Nanobody recognition of a protein from the bacterial element RGI00528

A site that sets nonpolar side chains beside charged ones asks a binder to cover the first without stranding the second away from water. The target here, a protein encoded by extrachromosomal DNA RGI00528 of an uncultured bacterium, posed that problem to a nanobody.

Target sequence: MKMEFIFDEEKLKQEGYTADACLNVIRKHFAKFNSPTIRETRQGFFEGAENDRGAFGSTTFLPHTKWFLKVIKEWYWYVDEGDGEGEQKEDGLKAFYEVKTGVY

Starting nanobody: QVQLVESGGGLVQAEGSLRLSCLVSGDVTNIFMVGWYRQAPGKQREFVARILLFGKIRYADSVRGRFTISKDNSKKTLYLQMGSLQPEDTAVYYCRLSSSGEYWGQGTQVTVSS

The two are predicted to dock like this:
Amino acid sequence: MKMEFIFDEEKLKQEGYTADACLNVIRKHFAKFNSPTIRETRQGFFEGAENDRGAFGSTTFLPHTKWFLKVIKEWYWYVDEGDGEGEQKEDGLKAFYEVKTGVY
Amino acid sequence: QVQLVESGGGLVQAEGSLRLSCLVSGDVTNIFMVGWYRQAPGKQREFVARILLFGKIRYADSVRGRFTISKDNSKKTLYLQMGSLQPEDTAVYYCRLSSSGEYWGQGTQVTVSS
Repeated sequence: MKMEFIFDEEKLKQEGYTADACLNVIRKHFAKFNSPTIRETRQGFFEGAENDRGAFGSTTFLPHTKWFLKVIKEWYWYVDEGDGEGEQKEDGLKAFYEVKTGVY
Repeated sequence: QVQLVESGGGLVQAEGSLRLSCLVSGDVTNIFMVGWYRQAPGKQREFVARILLFGKIRYADSVRGRFTISKDNSKKTLYLQMGSLQPEDTAVYYCRLSSSGEYWGQGTQVTVSS
């Protein structure tokens, strides 16, 4: 499973944050699972094994923080659900806002 | 502790309908996927339908247009509305939940007679 965070640099400046400071929150969150298989292979891109699905799944708290939605530009989940479709790219922000607004 | 309990299975004639329910009990946070799977005698368990990440829905091709997955968060219940049932839909149906762990129900038997 893989997960990607892309921050909006203009909004980071407006809020007084850096991308690295925001990523440190996420890095600390993954560190709580004591999982040697989750790796940040490039800035804001995390890769893990099958048994890391719970750690990645636990990031659904992020839209409820006071900062995440203010500075996040794109948020992707790369998941193989064993449905024969292989690894699928899911838009985390689109999914969150569609549920929140009741559009679907 | 998280528990999933299916109900609503039974015997139905071909072209009939059933509604399955899956009650989620226990303290569950950060749910990113819920779904239905089935296993016919002598076959591997197969995917039926799922709700992924905040509400995205997918169906197996064999059930698309006949089955509808839904959920009621206030009742902590996942549903599968099954219409136009055929004998090949006969199976034990299981609900599945993915969060910080993977959880499965005990299953409910669906039997479709010709």

Residues are numbered sequentially along each chain, without an antibody numbering scheme. All structures and binding effects described here were predicted, not measured.

At the start, the binder's F32 in CDR1, with L53 and F54 in CDR2, covered a surface that included target W75, W77, A95, F96 and V99. Binder R50, K56 and E102 formed salt bridges with target D83, E90 and R53, respectively. Each trial made swaps in the working design, the best nanobody up to that point, and was judged against it.

In trial 1, F32R/S100N ranked worse. Binder F32 had rested on target G57 and W77, while S100 in CDR3 only grazed target G54. The variant had no reliable pose, so any cost of placing arginine near the tryptophan remained conjecture.

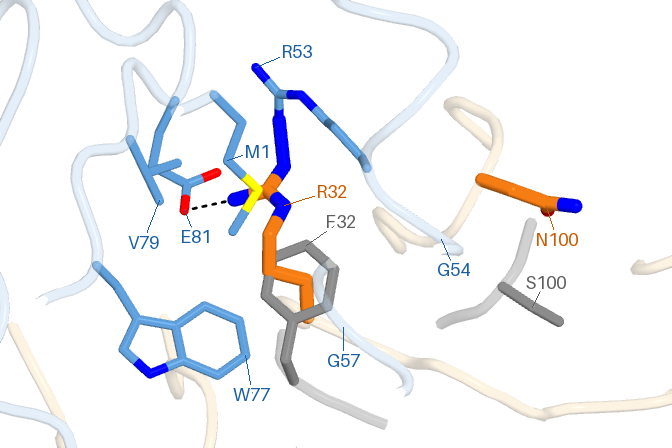
F32R/S100N near target G54, G57 and W77, with old side chains gray, new ones orange and target residues blue. Dashes in these pictures mark polar contacts in a single prediction; the discussion ignores those that don't recur across predictions.

The swaps of trial 2, R58Y/S99N, left the ranking about level and were not kept. In CDR2, tyrosine replaced a loosely engaged arginine and hydrogen-bonded to target E90. The asparagine, like the serine, only brushed target R53 and G54. Binder S98 also gained a hydrogen bond to target R53, yet the added bonds brought no evident benefit.

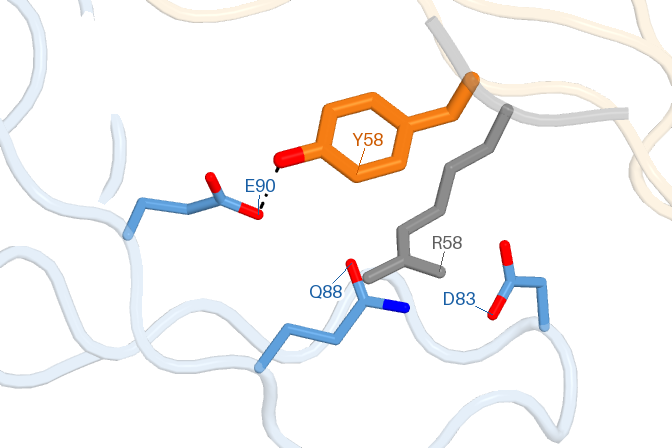
R58Y beside target D83, Q88 and E90.

L52D/R96K, in trial 3, was less likely to bind, by the model, and could not be placed with confidence. Binder L52 had lain against target E90, where an aspartate might be repelled. In CDR3, lysine preserved the positive charge that had sat close to target R53.

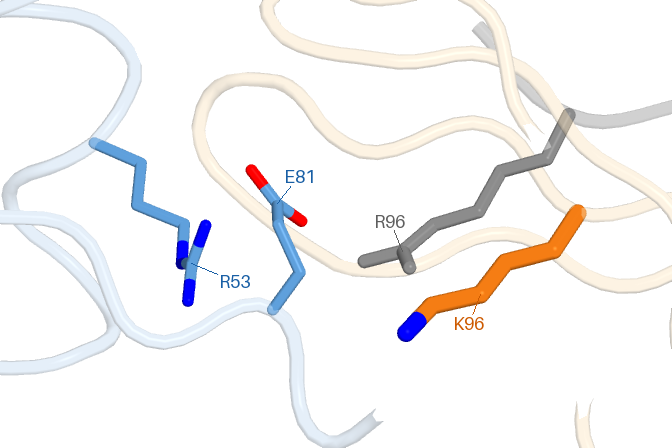
R96K with target R53 and E81.

Trial 4 introduced L53Q/E102D, which was expected to hurt. The leucine had covered target W77 and A95, and the glutamate had paired with target R53. A polar amide and a shorter acid might have served these partners less well, but no dependable structure emerged to show it.

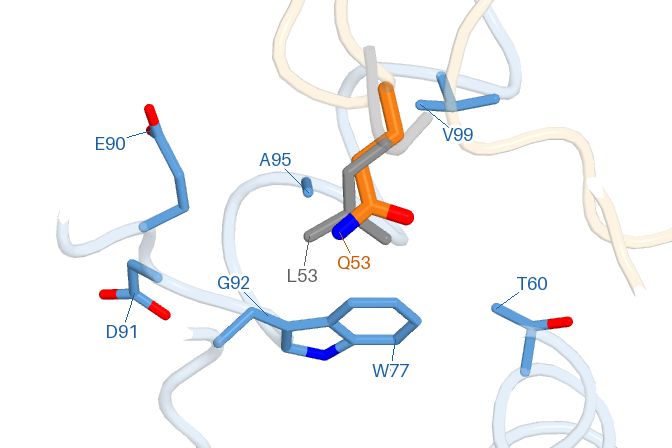
L53Q near target T60, W77 and A95.

F32M/G55A ranked worse in trial 5, leaving the pose uncertain. Methionine removed the binder's flat ring from target G57 and W77. Alanine replaced a CDR2 glycine that scarcely reached target V99, and may have restricted the loop's backbone. Either swap could have been responsible.

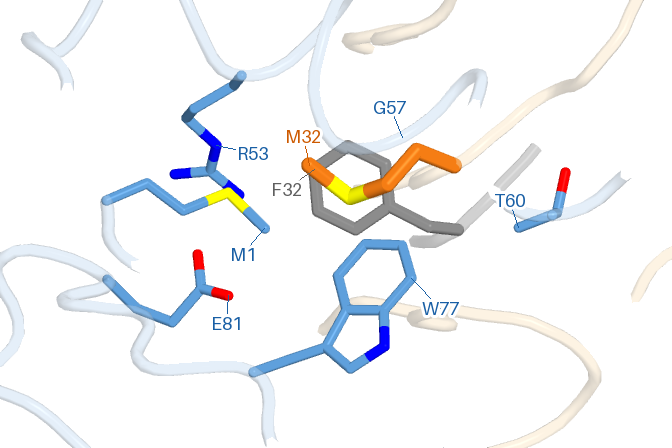
F32M among target M1, G57 and W77.

In trial 6, F54Y/E102D ranked about the same and was set aside. Tyrosine kept most of the phenylalanine's packing, apart from target W75, and added a hydrogen bond to the backbone of target T60. The aspartate lost the salt bridge to target R53 and lay near the like charge of target E50. A gain and a loss may have cancelled, or both may have been small.

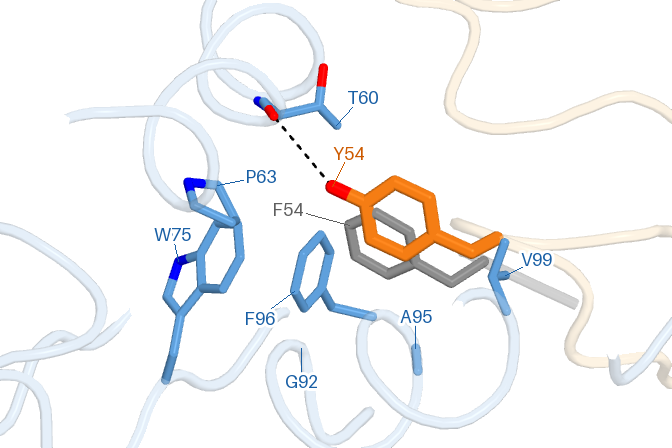
F54Y amid target T60, W75, A95, F96 and V99.

With G55P/S98E, trial 7 gave a nanobody less likely to bind, by the model. The original glycine and serine had made only glancing contact with target V99 and R53, respectively. With no trustworthy pose for the variant, the contacts did not explain the decline.

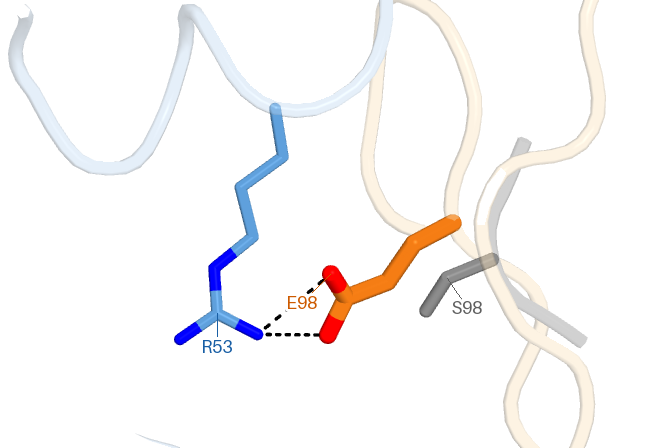
S98E next to target R53.

F54M/R58E, in trial 8, was expected to hurt and yielded no settled pose. It removed the ring lodged among target T60, W75, A95, F96 and V99, and put an acid at a position bordering target D83 and E90. Poorer filling and charge repulsion were both plausible costs.

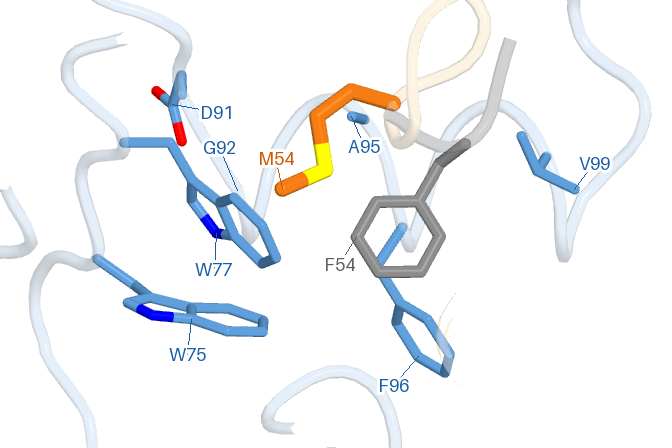
F54M laid onto the earlier pose, near target W75, A95, F96 and V99.

Trial 9 combined L53P/F54Y, which ranked far better and became the working design. Proline packed against target T60 and W77, where leucine had met W77 and A95. Tyrosine kept the old ring's partners, added target W77 and hydrogen-bonded to the backbone of target T60. The nanobody shifted, bringing its F32 onto target M1 and V79 while its K56 lost the salt bridge to target E90. Since F54Y had brought no net gain in trial 6, proline may have shaped the loop favorably, though neither swap was tested alone.

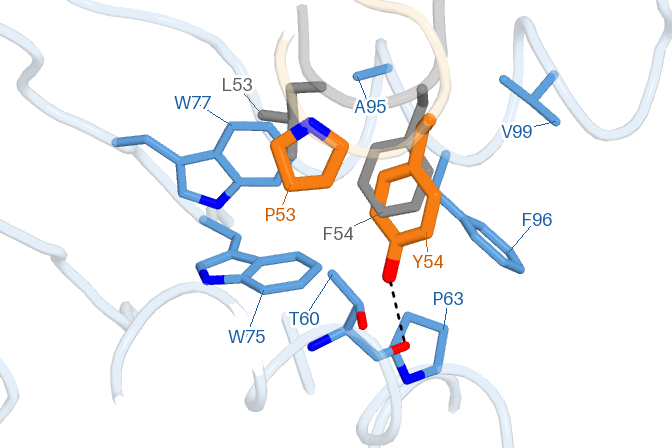
L53P/F54Y against target T60, W75, W77 and F96.

In trial 10, P53I/S100H ranked far worse. Isoleucine touched the same target residues as proline, T60 and W77, and histidine reached target F33, which serine had not. Elsewhere, binder S98 lost a hydrogen bond to target R53, and binder N30 left target G54. The unchanged partners at binder position 53 suggested that proline's backbone constraint could matter more than nonpolar bulk.

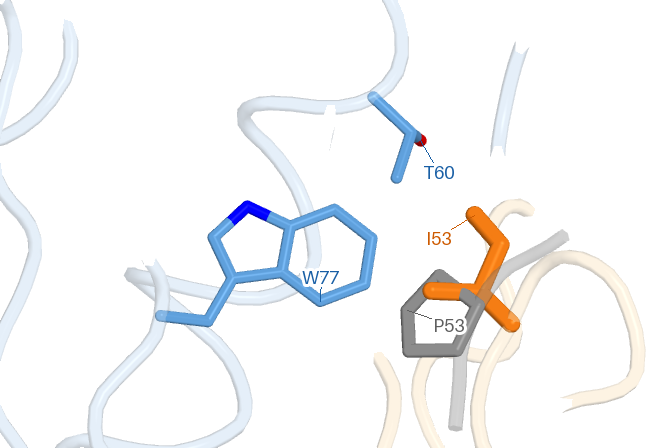
P53I beside target T60 and W77.

F32E/Y54F, in trial 11, was about as likely to bind, by the model, and was not adopted. Glutamate gave up all of the ring's packing on target M1, R53, G57, W77 and V79, and phenylalanine lost the hydrogen bond to target T60. The pose moved, however, and binder M33 settled against target M1 and R53, perhaps compensating.

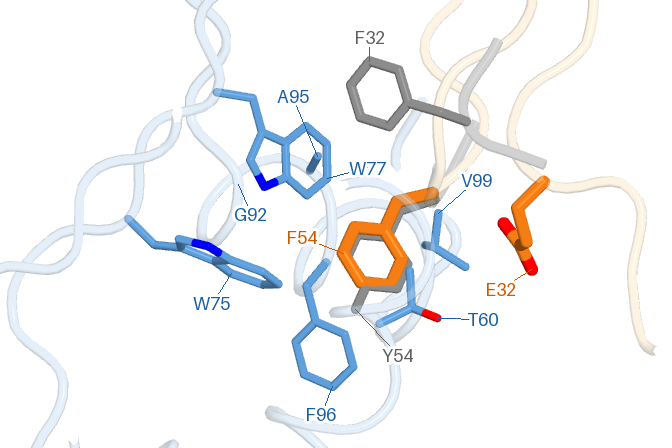
F32E/Y54F, with target T60, W75, W77 and F96 drawn.

The pair in trial 12, K56V/E102D, was expected to help and was carried forward. Valine lay against target E90 and A95, as lysine had, and binder residue 102 remained an acid near target E50. Binder L52 lost its contact with target E90. These contacts did not explain the gain, although a compact nonpolar group might suit a position where lysine no longer formed a salt bridge.

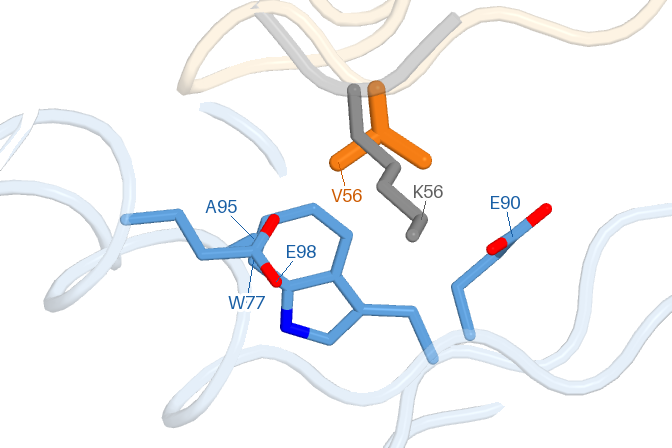
K56V near target W77, E90 and A95.

M33W/R58T ranked worse in trial 13. In CDR1, tryptophan spread over target M1, R53, G57 and V79, whereas methionine had only skimmed R53. Threonine, though, surrendered the salt bridges that binder R58 by then made with target E81 and D83. The pose shifted and binder N30 left target G54 and S58, so the losses may have outweighed the new packing.

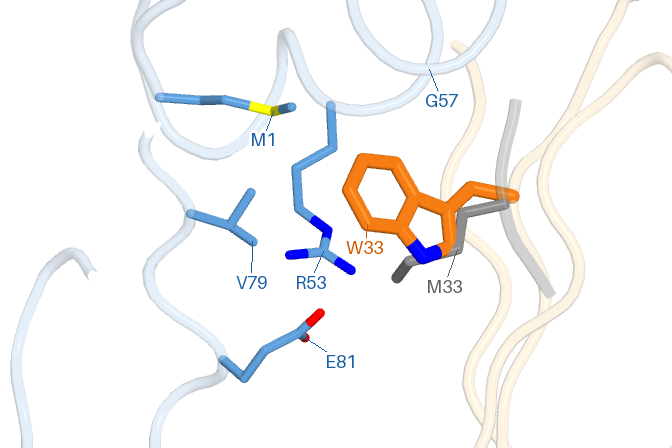
M33W with target M1, R53, G57 and V79, the old binder laid onto the new pose.

In trial 14, R58N/D102G was far less likely to bind, by the model. Asparagine traded the bridges to target E81 and D83 for a hydrogen bond to target E90, and binder R50 also lost its bridge to target E81. Glycine removed a like charge near target E50 but made no lasting contact. Lost charge pairing was a likely cause, with a looser CDR3 also possible.

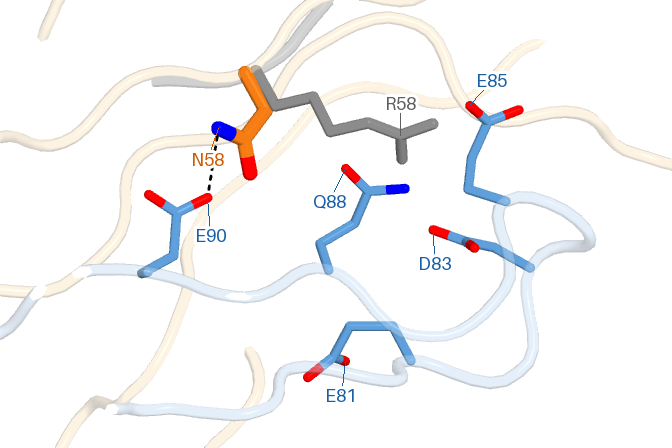
R58N among target E81, D83, Q88 and E90.

N30T/R96Y made no appreciable difference to the ranking in trial 15 and was not retained. Threonine held the contact with target S58 but not G54. Tyrosine hydrogen-bonded to target R53, replacing an arginine that had been both repelled by that residue and paired with target E50. Binder S98 lost its own bond to target R53, so the exchanges may have balanced.

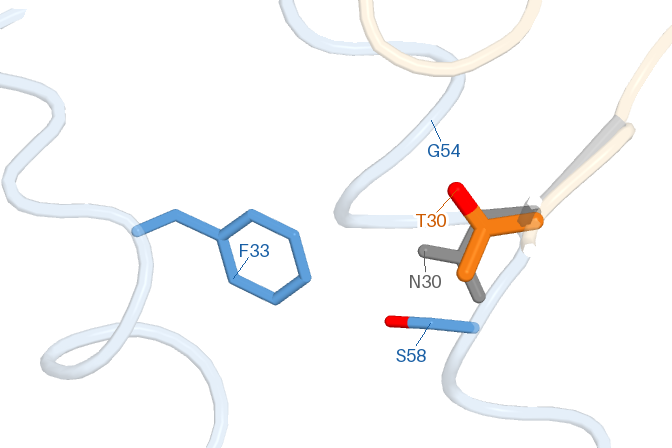
N30T near target F33, G54 and S58.

Trial 16, V56I/R58F, ranked far worse and produced no credible pose. Isoleucine added bulk where valine had met target E90 and A95. Phenylalanine could not reproduce arginine's salt bridges to target E81 and D83, which seemed the larger chemical loss.

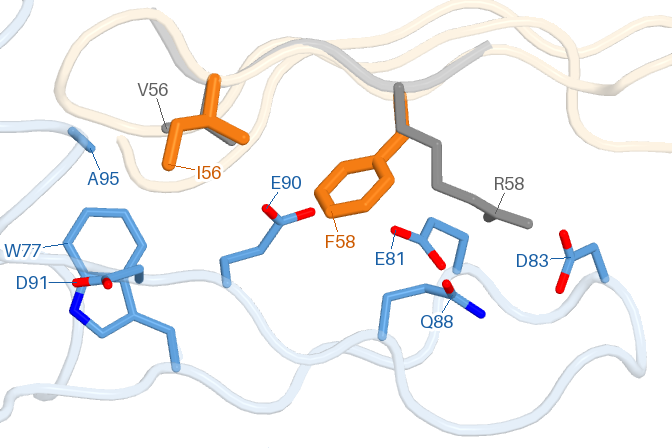
V56I/R58F laid onto the earlier pose, beside target E81, D83, E90 and A95.

R50M/V56I, in trial 17, was expected to hurt greatly. Methionine still touched target E81 but lacked arginine's salt bridges to target E81 and E90. Isoleucine reached target W77 as binder L52 lost it, and binder R58 gained a bridge to target E90. Either the missing charge or crowding by isoleucine could have accounted for the fall.

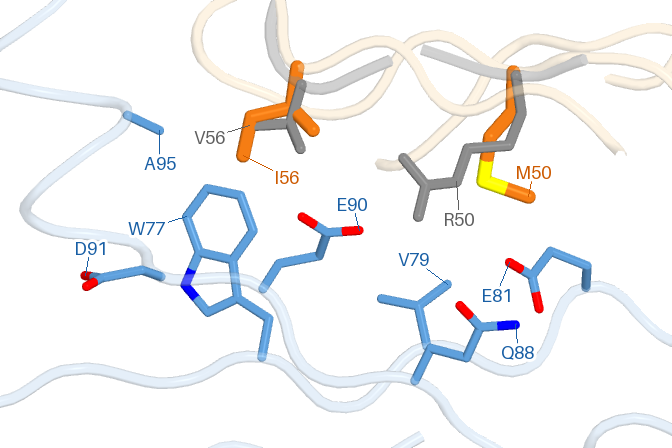
R50M/V56I with target W77, E81, E90 and A95.

In trial 18, R96M/S100H was more likely to bind, by the model, and became the working design. Methionine removed a positive charge beside target R53, at the price of a salt bridge to target E50. Histidine lay against target F33 and G54, where serine had hardly engaged. Relieved repulsion and added packing may both have contributed. The presence of H100 here also pointed to P53I as the likelier liability in trial 10.

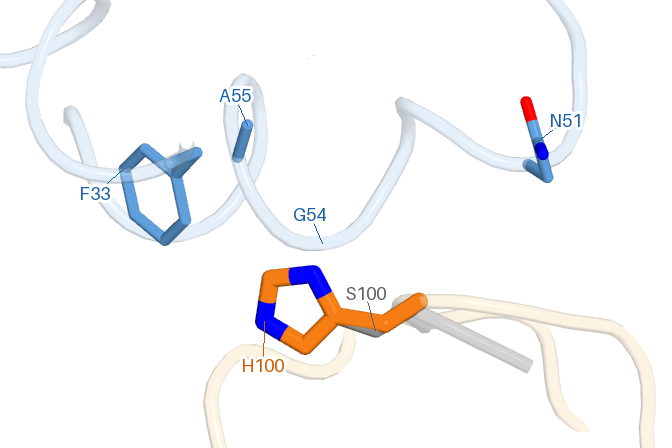
S100H beside target F33, N51, G54 and A55.

F32Y/S98L ranked far worse in trial 19. It added a hydroxyl to the ring seated among target M1, R53, G57, W77 and V79, and removed the serine hydroxyl that bonded to target R53. Without a reliable pose, steric strain and the lost hydrogen bond could not be told apart as causes.

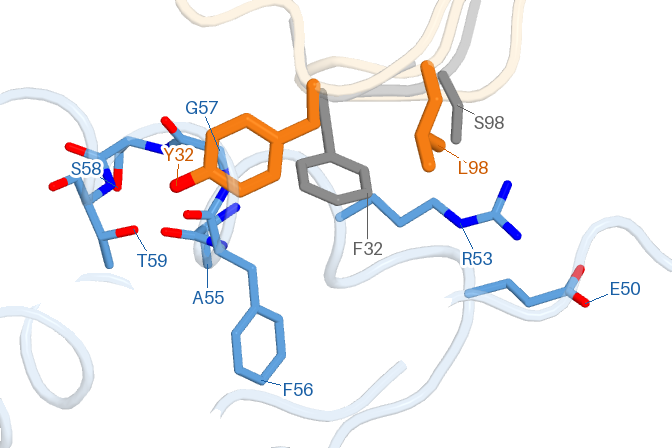
F32Y/S98L laid onto the earlier pose, near target E50, R53 and G57.

The best design overall came from trial 18. It carried L53P/F54Y/K56V/R96M/S100H/E102D, ranked far better than the start and had a confidently predicted interface.

Final nanobody: QVQLVESGGGLVQAEGSLRLSCLVSGDVTNIFMVGWYRQAPGKQREFVARILPYGVIRYADSVRGRFTISKDNSKKTLYLQMGSLQPEDTAVYYCMLSSHGDYWGQGTQVTVSS

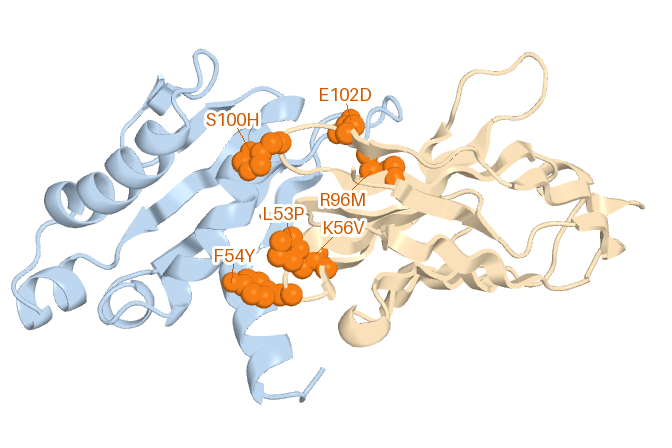
The final complex, with the target pale blue, the binder pale orange and side chains that differ from the start as orange spheres.

For this target, the predictions favored a CDR2 that combined nonpolar packing with positive charge. Binder L52, P53 and Y54 covered the surface around target T60, W77 and F96, with proline preferred at 53, an aromatic ring at 54 and a compact valine nearby at 56. Binder R50 and R58 paired with the acidic patch of target E81, D83 and E90, supported by framework Y37 and F47. Around target R53 and G54, the favored binder offered a phenyl ring at 32, an uncharged side chain at 96, a hydrogen-bonding serine at 98 and a histidine at 100 that reached target F33.

The predictions disfavored removing either CDR2 arginine once its salt bridges had formed, putting acids at binder positions 52 or 58, and placing isoleucine at 53 or 56. Replacing binder F32 was tolerated only in a variant where neighboring M33 took over some of its contacts. Because every swap came with a partner, these preferences remained inferences from combinations.